# A nanobody on the helical face of FliS

The surface this nanobody covers is built from helices, with a patch of hydrophobic side chains set beside glutamates, histidines and other polar residues. It belongs to FliS, a flagellar export chaperone from Brevibacillus. All structures and binding outcomes here are computed rather than measured.

The target sequence: MSNLLQQNAYLRNSIDTAQPAQLLIMLYDGAIKFAKLTIEAIKENKIVEAHNYNLRVQNIIEELMSTLNHDYEISKQLHSLYEFYLHLLITANMTKDIAPIQEFLAQFTELRNSWLQASKVARSNG

The starting nanobody: DVQLQESGGGLVQAGGSLRLSCAASGSLSSARLSGWWRQAPGKEREFVARISRHGTTFLADSVKGRFTISIDSAENTLALQMNRLKPEDTAVYYCFAYYTRAYWGQGTQVTVSS

This is the structural model for those sequences.
Amino acid sequence: MSNLLQQNAYLRNSIDTAQPAQLLIMLYDGAIKFAKLTIEAIKENKIVEAHNYNLRVQNIIEELMSTLNHDYEISKQLHSLYEFYLHLLITANMTKDIAPIQEFLAQFTELRNSWLQASKVARSNG
Amino acid sequence: DVQLQESGGGLVQAGGSLRLSCAASGSLSSARLSGWWRQAPGKEREFVARISRHGTTFLADSVKGRFTISIDSAENTLALQMNRLKPEDTAVYYCFAYYTRAYWGQGTQVTVSS
């Protein structure tokens, strides 16, 4: 799954346009990638790298929050969830503890997979 | 560089209330999170409460239901209302504001006597 999605993101850059759902998955995959790099950097005591990788994840979460269409009821739930993810990421960056990042990764990966399934259904019906 | 200054600490009997305030030199509405941590003697700092620029709050389990956190945007101050205080709440309380890194106040002592 992740290799195919990464290839799709690369191909999307070469094709010039991307569908909104595909852009969403790219942001999710980027956040997951940098969260894993944050954990690795913390384990290796590379504090500056860990700080910067974590900030990349935080920036992605802020972007996701900023793009929510608040006309939809699900956006209120997503906003709350993204706020909680930002809390976990910031806590980890202040303490250099991997546990909050591991919690973020578990939940965010499940959410990413849910979006992927939803986008496949939407393209099939549309 | 953001400077933060706490006030409102002191001595209070168990069951009492205190309100801590934190004045910030930078805009709290620009911070990703603002909040409070505390440190009791001989212990590591522990999280107490936080609030996002959108008003979403989160409190540690040990203070949930007793403490309330808020931001006054007009005065650019962060507040922690502490009710039903217990001796276990005795600590130095530090406010923080997080932008791309955390900035901390110097702390204010809260002492709860039995």

Numbering runs sequentially along each chain and follows no antibody scheme. In the starting model, the binder's CDR1 loop reaches target Gln58, Asn59, Glu62 and Ile90, while CDR2 meets Glu62, His79, Glu83 and His87. CDR3 and nearby framework residues gather around target Met94. Each variant is built on the running best and compared with it.

## CDR1 and the rim of the hydrophobic patch

Say we engineer Ser30Asp into the binder. Gain, loss, or no real change in binding? No real change is predicted. Neither serine nor aspartate makes a lasting contact with the target from this CDR1 position, so the new charge has no evident partner. The starting design stays.

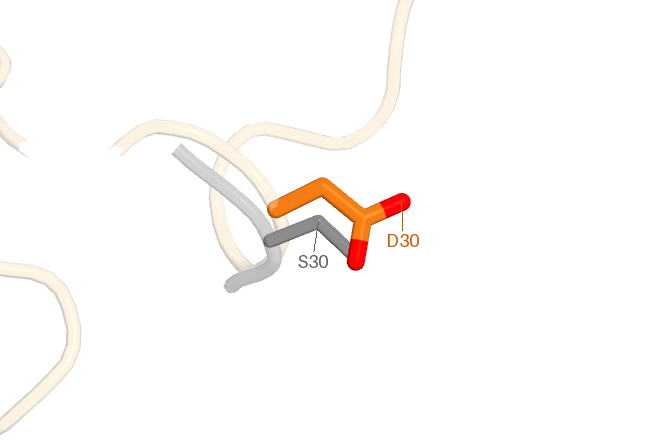
Ser30Asp is shown with the old side chain gray and the new one orange; target residues, blue in these close-ups, are too distant to appear. Here and below, any dashes link polar atoms that lie close in one sampled model; a bond that most other predictions lack is treated as absent in the text.

Suppose our budget covers only variants that improve binding. Does Leu33Met qualify? It does; predicted binding goes up. Leucine at this CDR1 position rests against target Ile90, while the longer, more flexible methionine also reaches Leu86 and His87. Binder Arg50 gains a hydrogen bond to target Thr91 as well, so the benefit may come from the packing itself or from how neighbouring residues settle. Met33 is carried forward.

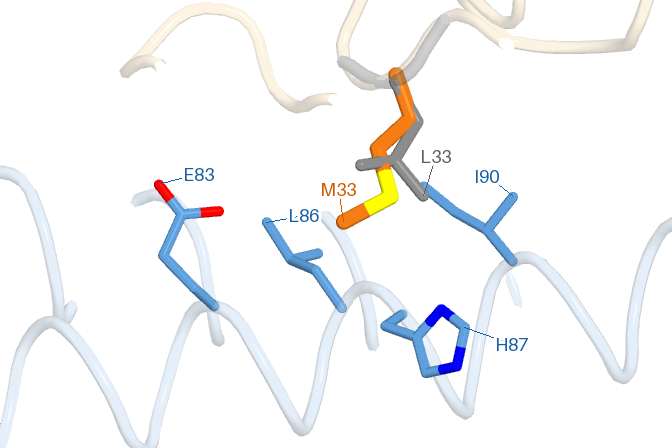
Leu33Met is shown with target Glu83, Leu86, His87 and Ile90.

Can we check whether Ala102Gly gives the target a stronger partner than the running best? It gives a weaker one, by prediction. The methyl group of this CDR3 alanine lies against target Met94, and glycine gives up that contact. Binder Trp37 also loses touch with target Thr95. Less hydrophobic cover and a looser loop are plausible causes, and Ala102 stays.

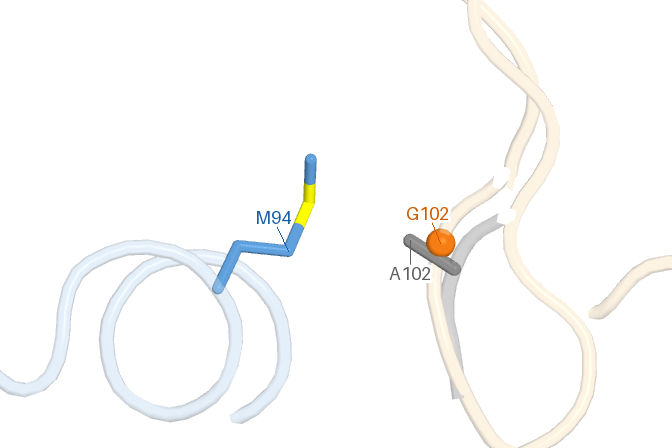
Ala102Gly is shown beside target Met94.

## CDR2 along target Glu83 and His87

Say we introduce Met33Lys/Arg50Tyr. Does binding rise, fall or hold? It is predicted to fall sharply. Lys33 keeps contact with target His87 and Ile90 and forms a salt bridge to Glu83, but loses Leu86. In CDR2, Tyr50 still leans on target His87, without the arginine's hydrogen bonds to His87 and Thr91. A charge beside hydrophobic residues or a rigid ring at position 50 could be costly, but the effects cannot be separated. Neither swap is kept.

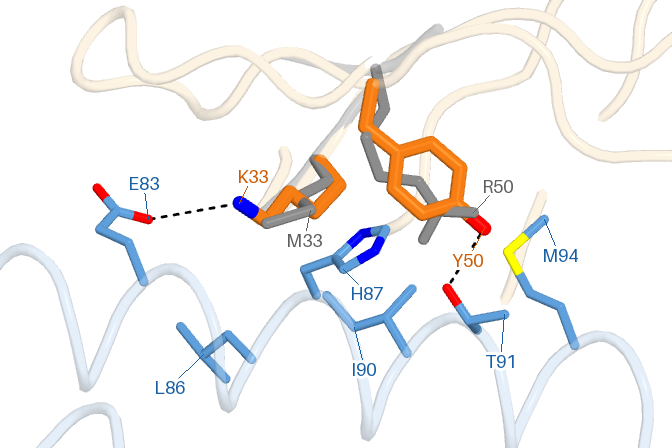
Met33Lys/Arg50Tyr is shown with target Glu83, Leu86, His87, Ile90, Thr91 and Met94.

If only improvements earn a place, does Ser52Arg qualify? It does not; modelled binding goes down. The CDR2 serine hydrogen-bonds to target Glu83, whereas arginine forms salt bridges to Glu83 and Glu62. Elsewhere, binder Trp37 gains contact with target Thr91, but binder Arg50 loses its hydrogen bond there, and binder His54 leaves target His79 and Glu83. The long side chain seems to win its charge pairs at its neighbours' expense, so Ser52 remains.

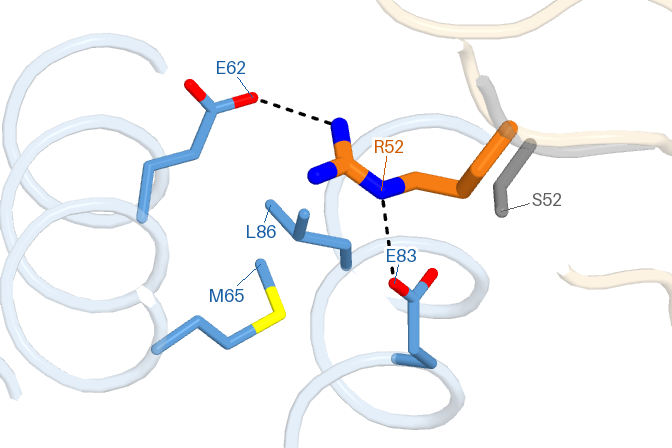
Ser52Arg is shown with target Glu62, Met65, Glu83 and Leu86.

Would Arg50Leu/Thr56Gly give FliS a stronger partner than the running best? No, a weaker one is predicted. Leu50 touches target His87 but cannot make the arginine's side-chain hydrogen bonds, and Gly56 only grazes target Glu83, where threonine sits snugly. Binder His54 trades target Glu83 for Met65. Either CDR2 swap could loosen the loop's hold, and both are dropped.

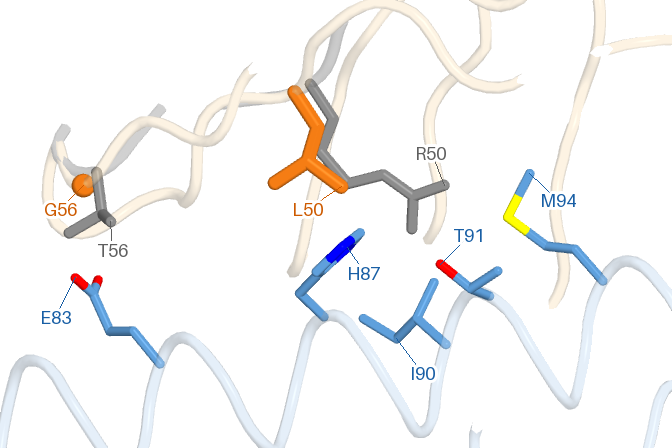
Arg50Leu/Thr56Gly is shown with target Glu83, His87, Ile90, Thr91 and Met94.

## The flanks of the interface

Say we make Thr100Ser. Gain, loss, or no real change? The computed binding hardly moves. This CDR3 residue hydrogen-bonds to target His51 through the backbone and rests on Leu55, and serine preserves both interactions. The threonine's methyl group appears dispensable, but the running best is unchanged.

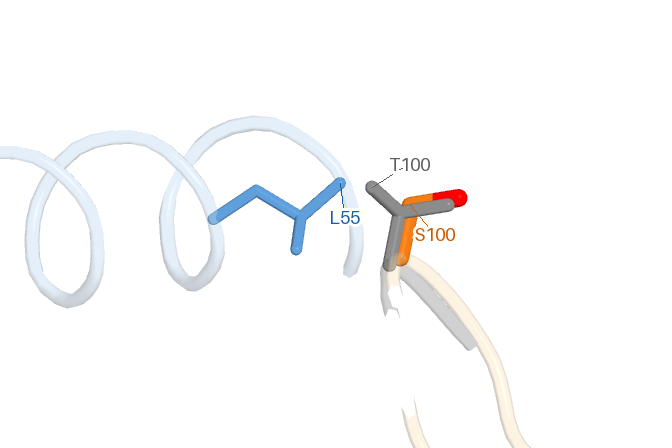
Thr100Ser is shown beside target Leu55.

With room only for better binders, does Arg53Lys/Phe58Asn make the cut? No, predicted binding drops. Binder Arg53 forms a salt bridge with target Glu62, which the lysine here scarcely reaches. Binder Phe58, also in CDR2, spreads across target Glu83, Phe84 and His87 in the running best, while the small, polar asparagine finds no stable contact. Binder Trp37 also loses target Met94. Lost packing, lost charge pairing or both may be responsible, and neither swap is kept.

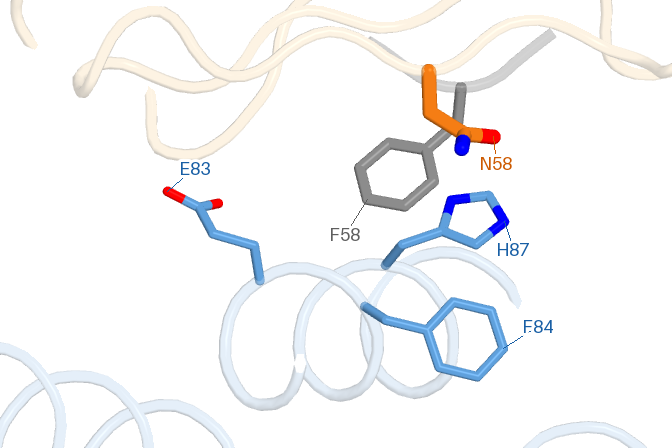
Phe58Asn is shown with target Glu83, Phe84 and His87.

## The loops around target Ile90

Does Ser30Asp/Met33Ala offer the target a stronger partner than the running best? Yes, a stronger one is predicted. Asp30 still has no settled contact, and Ala33 only brushes target Ile90, giving up the methionine's broader packing. Meanwhile, binder Thr56 gains a hydrogen bond to target Glu83.

The contacts explain this poorly, although a small residue at position 33 may let CDR2 settle better. Ser30Asp was neutral earlier, which hints at the alanine, but Met33Ala is not tested alone. Both swaps are carried forward.

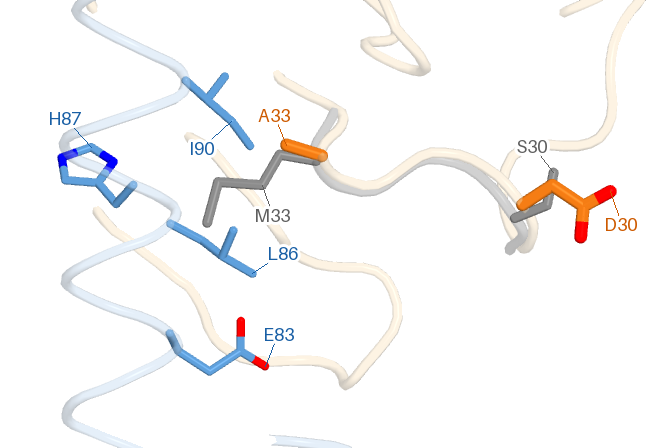
Ser30Asp/Met33Ala is shown with target Glu83, Leu86, His87 and Ile90.

Say we build in Ser52Lys/Tyr98Trp. Better, worse or the same? Far worse, with no reliable bound arrangement predicted. In the running best, Ser52 hydrogen-bonds to target Glu83. Tyr98 in CDR3 hydrogen-bonds to target Gln58 and Asn93 while lying against Gln58, Ile90 and Met94. Tryptophan is bulkier and lacks the hydroxyl, and lysine may disturb CDR2 as arginine seems to. Either could be to blame, and the pair is discarded.

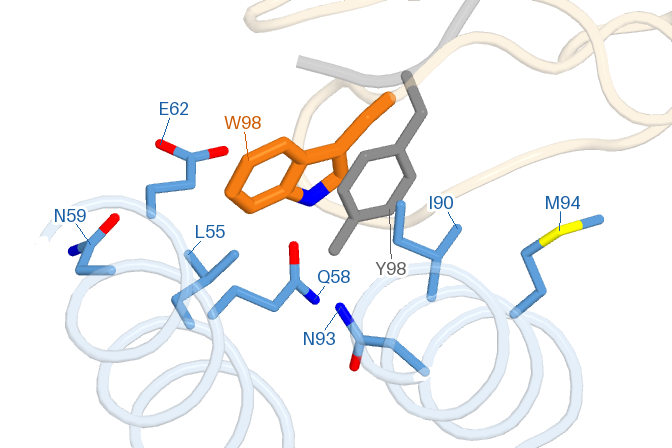
Tyr98Trp is shown with target residues including Gln58, Ile90, Asn93 and Met94.

If we pay only for improved binding, does Arg50Thr/Phe58Leu qualify? It does not; predicted binding is flat. Arg50 now hydrogen-bonds to target His87 and Thr91 and presses against His87 and Ile90, whereas Thr50 merely skims His87. Leu58 keeps target Phe84 and His87 but loses Glu83. So much contact vanishes at so little net cost that the arginine's bonds may be worth less than they look. The running best stands.

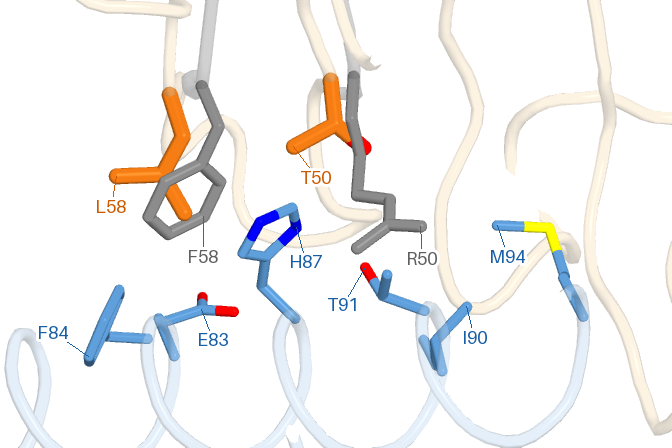
Arg50Thr/Phe58Leu is shown with target Glu83, Phe84, His87, Ile90, Thr91 and Met94.

## CDR3 around target Met94

Could Phe96Arg give FliS a stronger partner? No, a far weaker one is expected, and the binder can no longer be placed with confidence. Phe96 lies against target Met94, a natural pairing of an aromatic ring with a nonpolar, sulfur-containing side chain. Arginine probably brings a charge into a patch that cannot compensate for it. Phe96 stays.

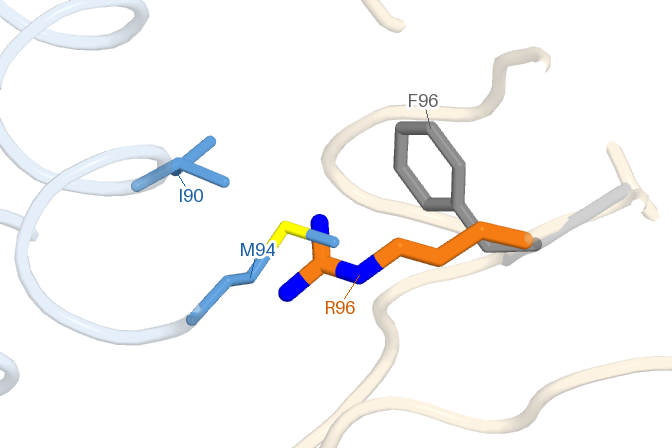
Phe96Arg, laid onto the earlier design's pose, is shown with target Ile90 and Met94.

Say we engineer Ser52Asp/Phe96Ile. Gain, loss, or no real change? A large loss is predicted, with the bound arrangement left uncertain. Aspartate would put a negative charge where serine hydrogen-bonds to acidic target Glu83. Isoleucine is hydrophobic, but its branched shape may not cover target Met94 as a flat ring does. Both explanations are plausible, and neither swap is retained.

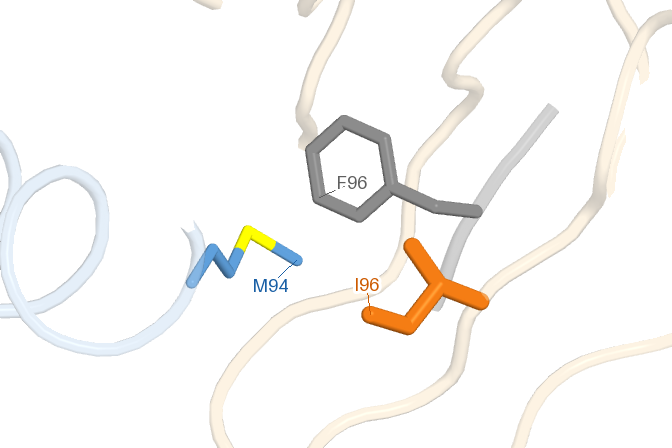
Phe96Ile is shown beside target Met94.

On a budget reserved for gains, does Arg32Asp/Tyr98Arg qualify? No, computed binding falls steeply, and no convincing complex emerges. Arg32 in CDR1 hydrogen-bonds to target Gln58 and Asn59 and pairs with Glu62, which aspartate would be expected to repel. Arg98 would replace the ring against target Ile90 and Met94 with a charged group. Either mismatch might suffice, and the running best is kept.

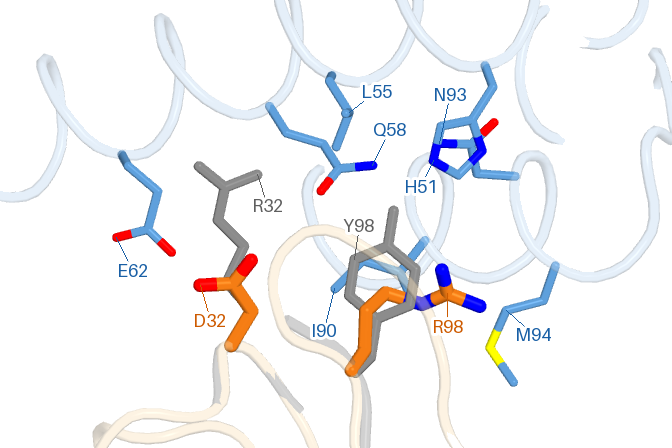
Arg32Asp/Tyr98Arg, laid onto the earlier design's pose, is shown with target residues including Gln58, Glu62, Ile90 and Met94.

## From target His87 across to Glu62

Does Phe58Val make a stronger partner than the running best? No, an equivalent one in the model. Valine keeps contact with target His87 but not with Glu83 or Phe84. Binder Arg50 gains a salt bridge to target Glu83 and a hydrogen bond to its backbone, which may compensate. A smaller hydrophobic residue seems acceptable here, though Phe58 stays.

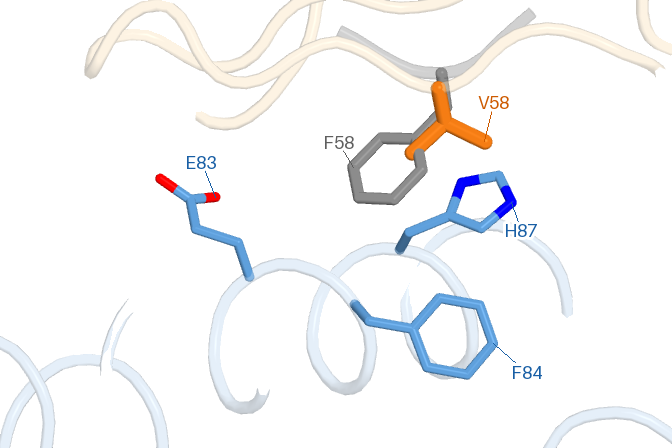
Phe58Val is shown with target Glu83, Phe84 and His87.

Say we put Arg50Ser into the binder. Does binding rise, fall or hold? It is predicted to rise. Serine only grazes target His87, giving up the hydrogen bonds to His87 and Thr91 and the packing against Ile90, so the contacts do not explain the gain. Perhaps confining a long, charged side chain and stripping away its water costs more than those bonds repay. That would fit the tolerance of threonine, although the other swaps at this position all come paired with a second change. Ser50 is carried forward.

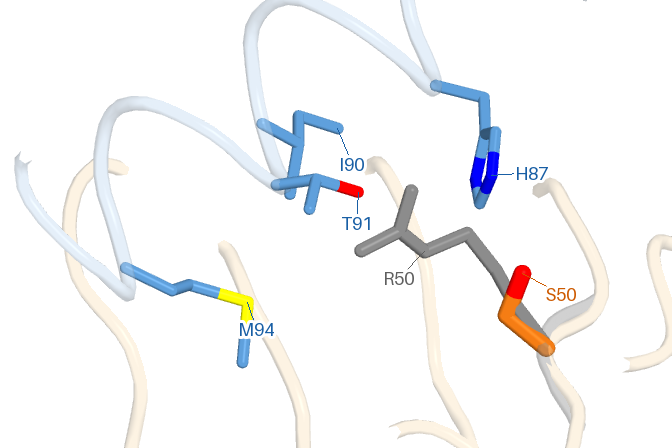
Arg50Ser is shown with target His87, Ile90, Thr91 and Met94.

If better binding is the price of admission, does Phe58Ser/Tyr98Met get in? No, predicted binding drops heavily, and the binder's placement becomes unreliable. Serine removes the ring over target Glu83, Phe84 and His87, while methionine cannot reproduce the tyrosine's hydrogen bonding to target Gln58 and Asn93. Each loss may contribute, and both swaps are set aside.

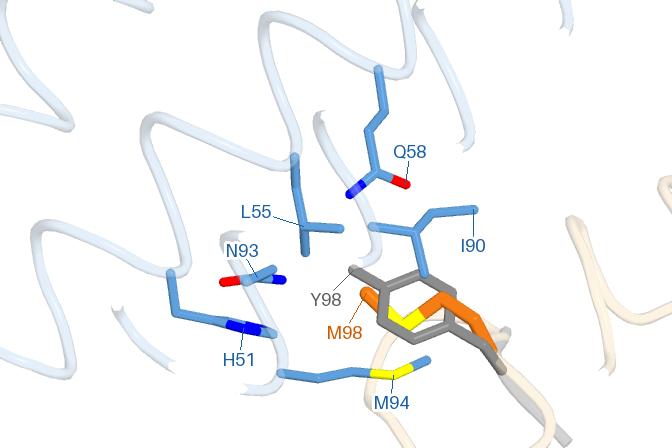
Tyr98Met is shown with target His51, Leu55, Gln58, Ile90, Asn93 and Met94.

Can we check whether Arg53Lys alone gives the target a stronger partner? It gives an equivalent one, by prediction. This time lysine keeps the salt bridge to target Glu62, so either positive side chain seems to serve. That points toward Phe58Asn as the cause of the earlier paired loss, although the surrounding design has since changed. Arg53 stays.

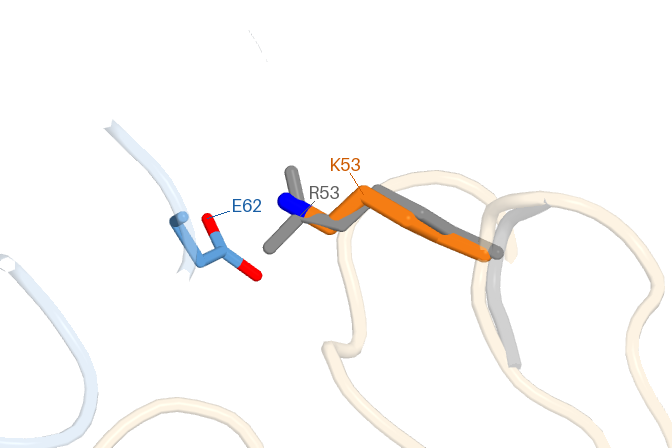
Arg53Lys is shown beside target Glu62.

## The whole interface

The overall best design carries Ser30Asp/Leu33Ala/Arg50Ser relative to the start. It is predicted to bind far better than the starting nanobody, and its interface is modelled with confidence.

Its sequence: DVQLQESGGGLVQAGGSLRLSCAASGSLSDARASGWWRQAPGKEREFVASISRHGTTFLADSVKGRFTISIDSAENTLALQMNRLKPEDTAVYYCFAYYTRAYWGQGTQVTVSS

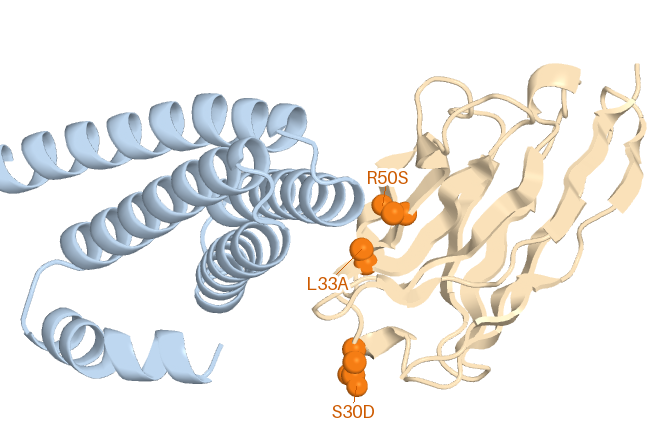
The final complex is shown with the target pale blue, the binder pale orange and the side chains that differ from the start as orange spheres.

What, then, does FliS want from a binder? The predictions favor a hydrophobic cover over target Met94, supplied by binder Trp37, Phe96, Tyr98, Ala102 and Trp104. Single swaps support the roles of Phe96 and Ala102. Tyr98 adds hydrogen bonds to target Gln58 and Asn93, and every variant replacing it fares far worse, though always alongside another swap.

On the acidic side, the predictions favor positive charge facing target Glu62, from binder Arg32 and an arginine or lysine at position 53. Target Glu83 is well served by the short hydroxyl side chains of binder Ser52 and Thr56. Near target His87 and Ile90, the preferred binder has a hydrophobic residue at position 58 and small residues at 33 and 50, even though larger ones touch more of the target. Binder position 30 accepts serine or aspartate, and 100 accepts threonine or serine.

The predictions argue against charge in the Met94 patch, against trimming its cover to glycine, and against long or charged side chains at binder position 52. They favor the fit of the loops as a whole over an added salt bridge that unsettles its neighbours.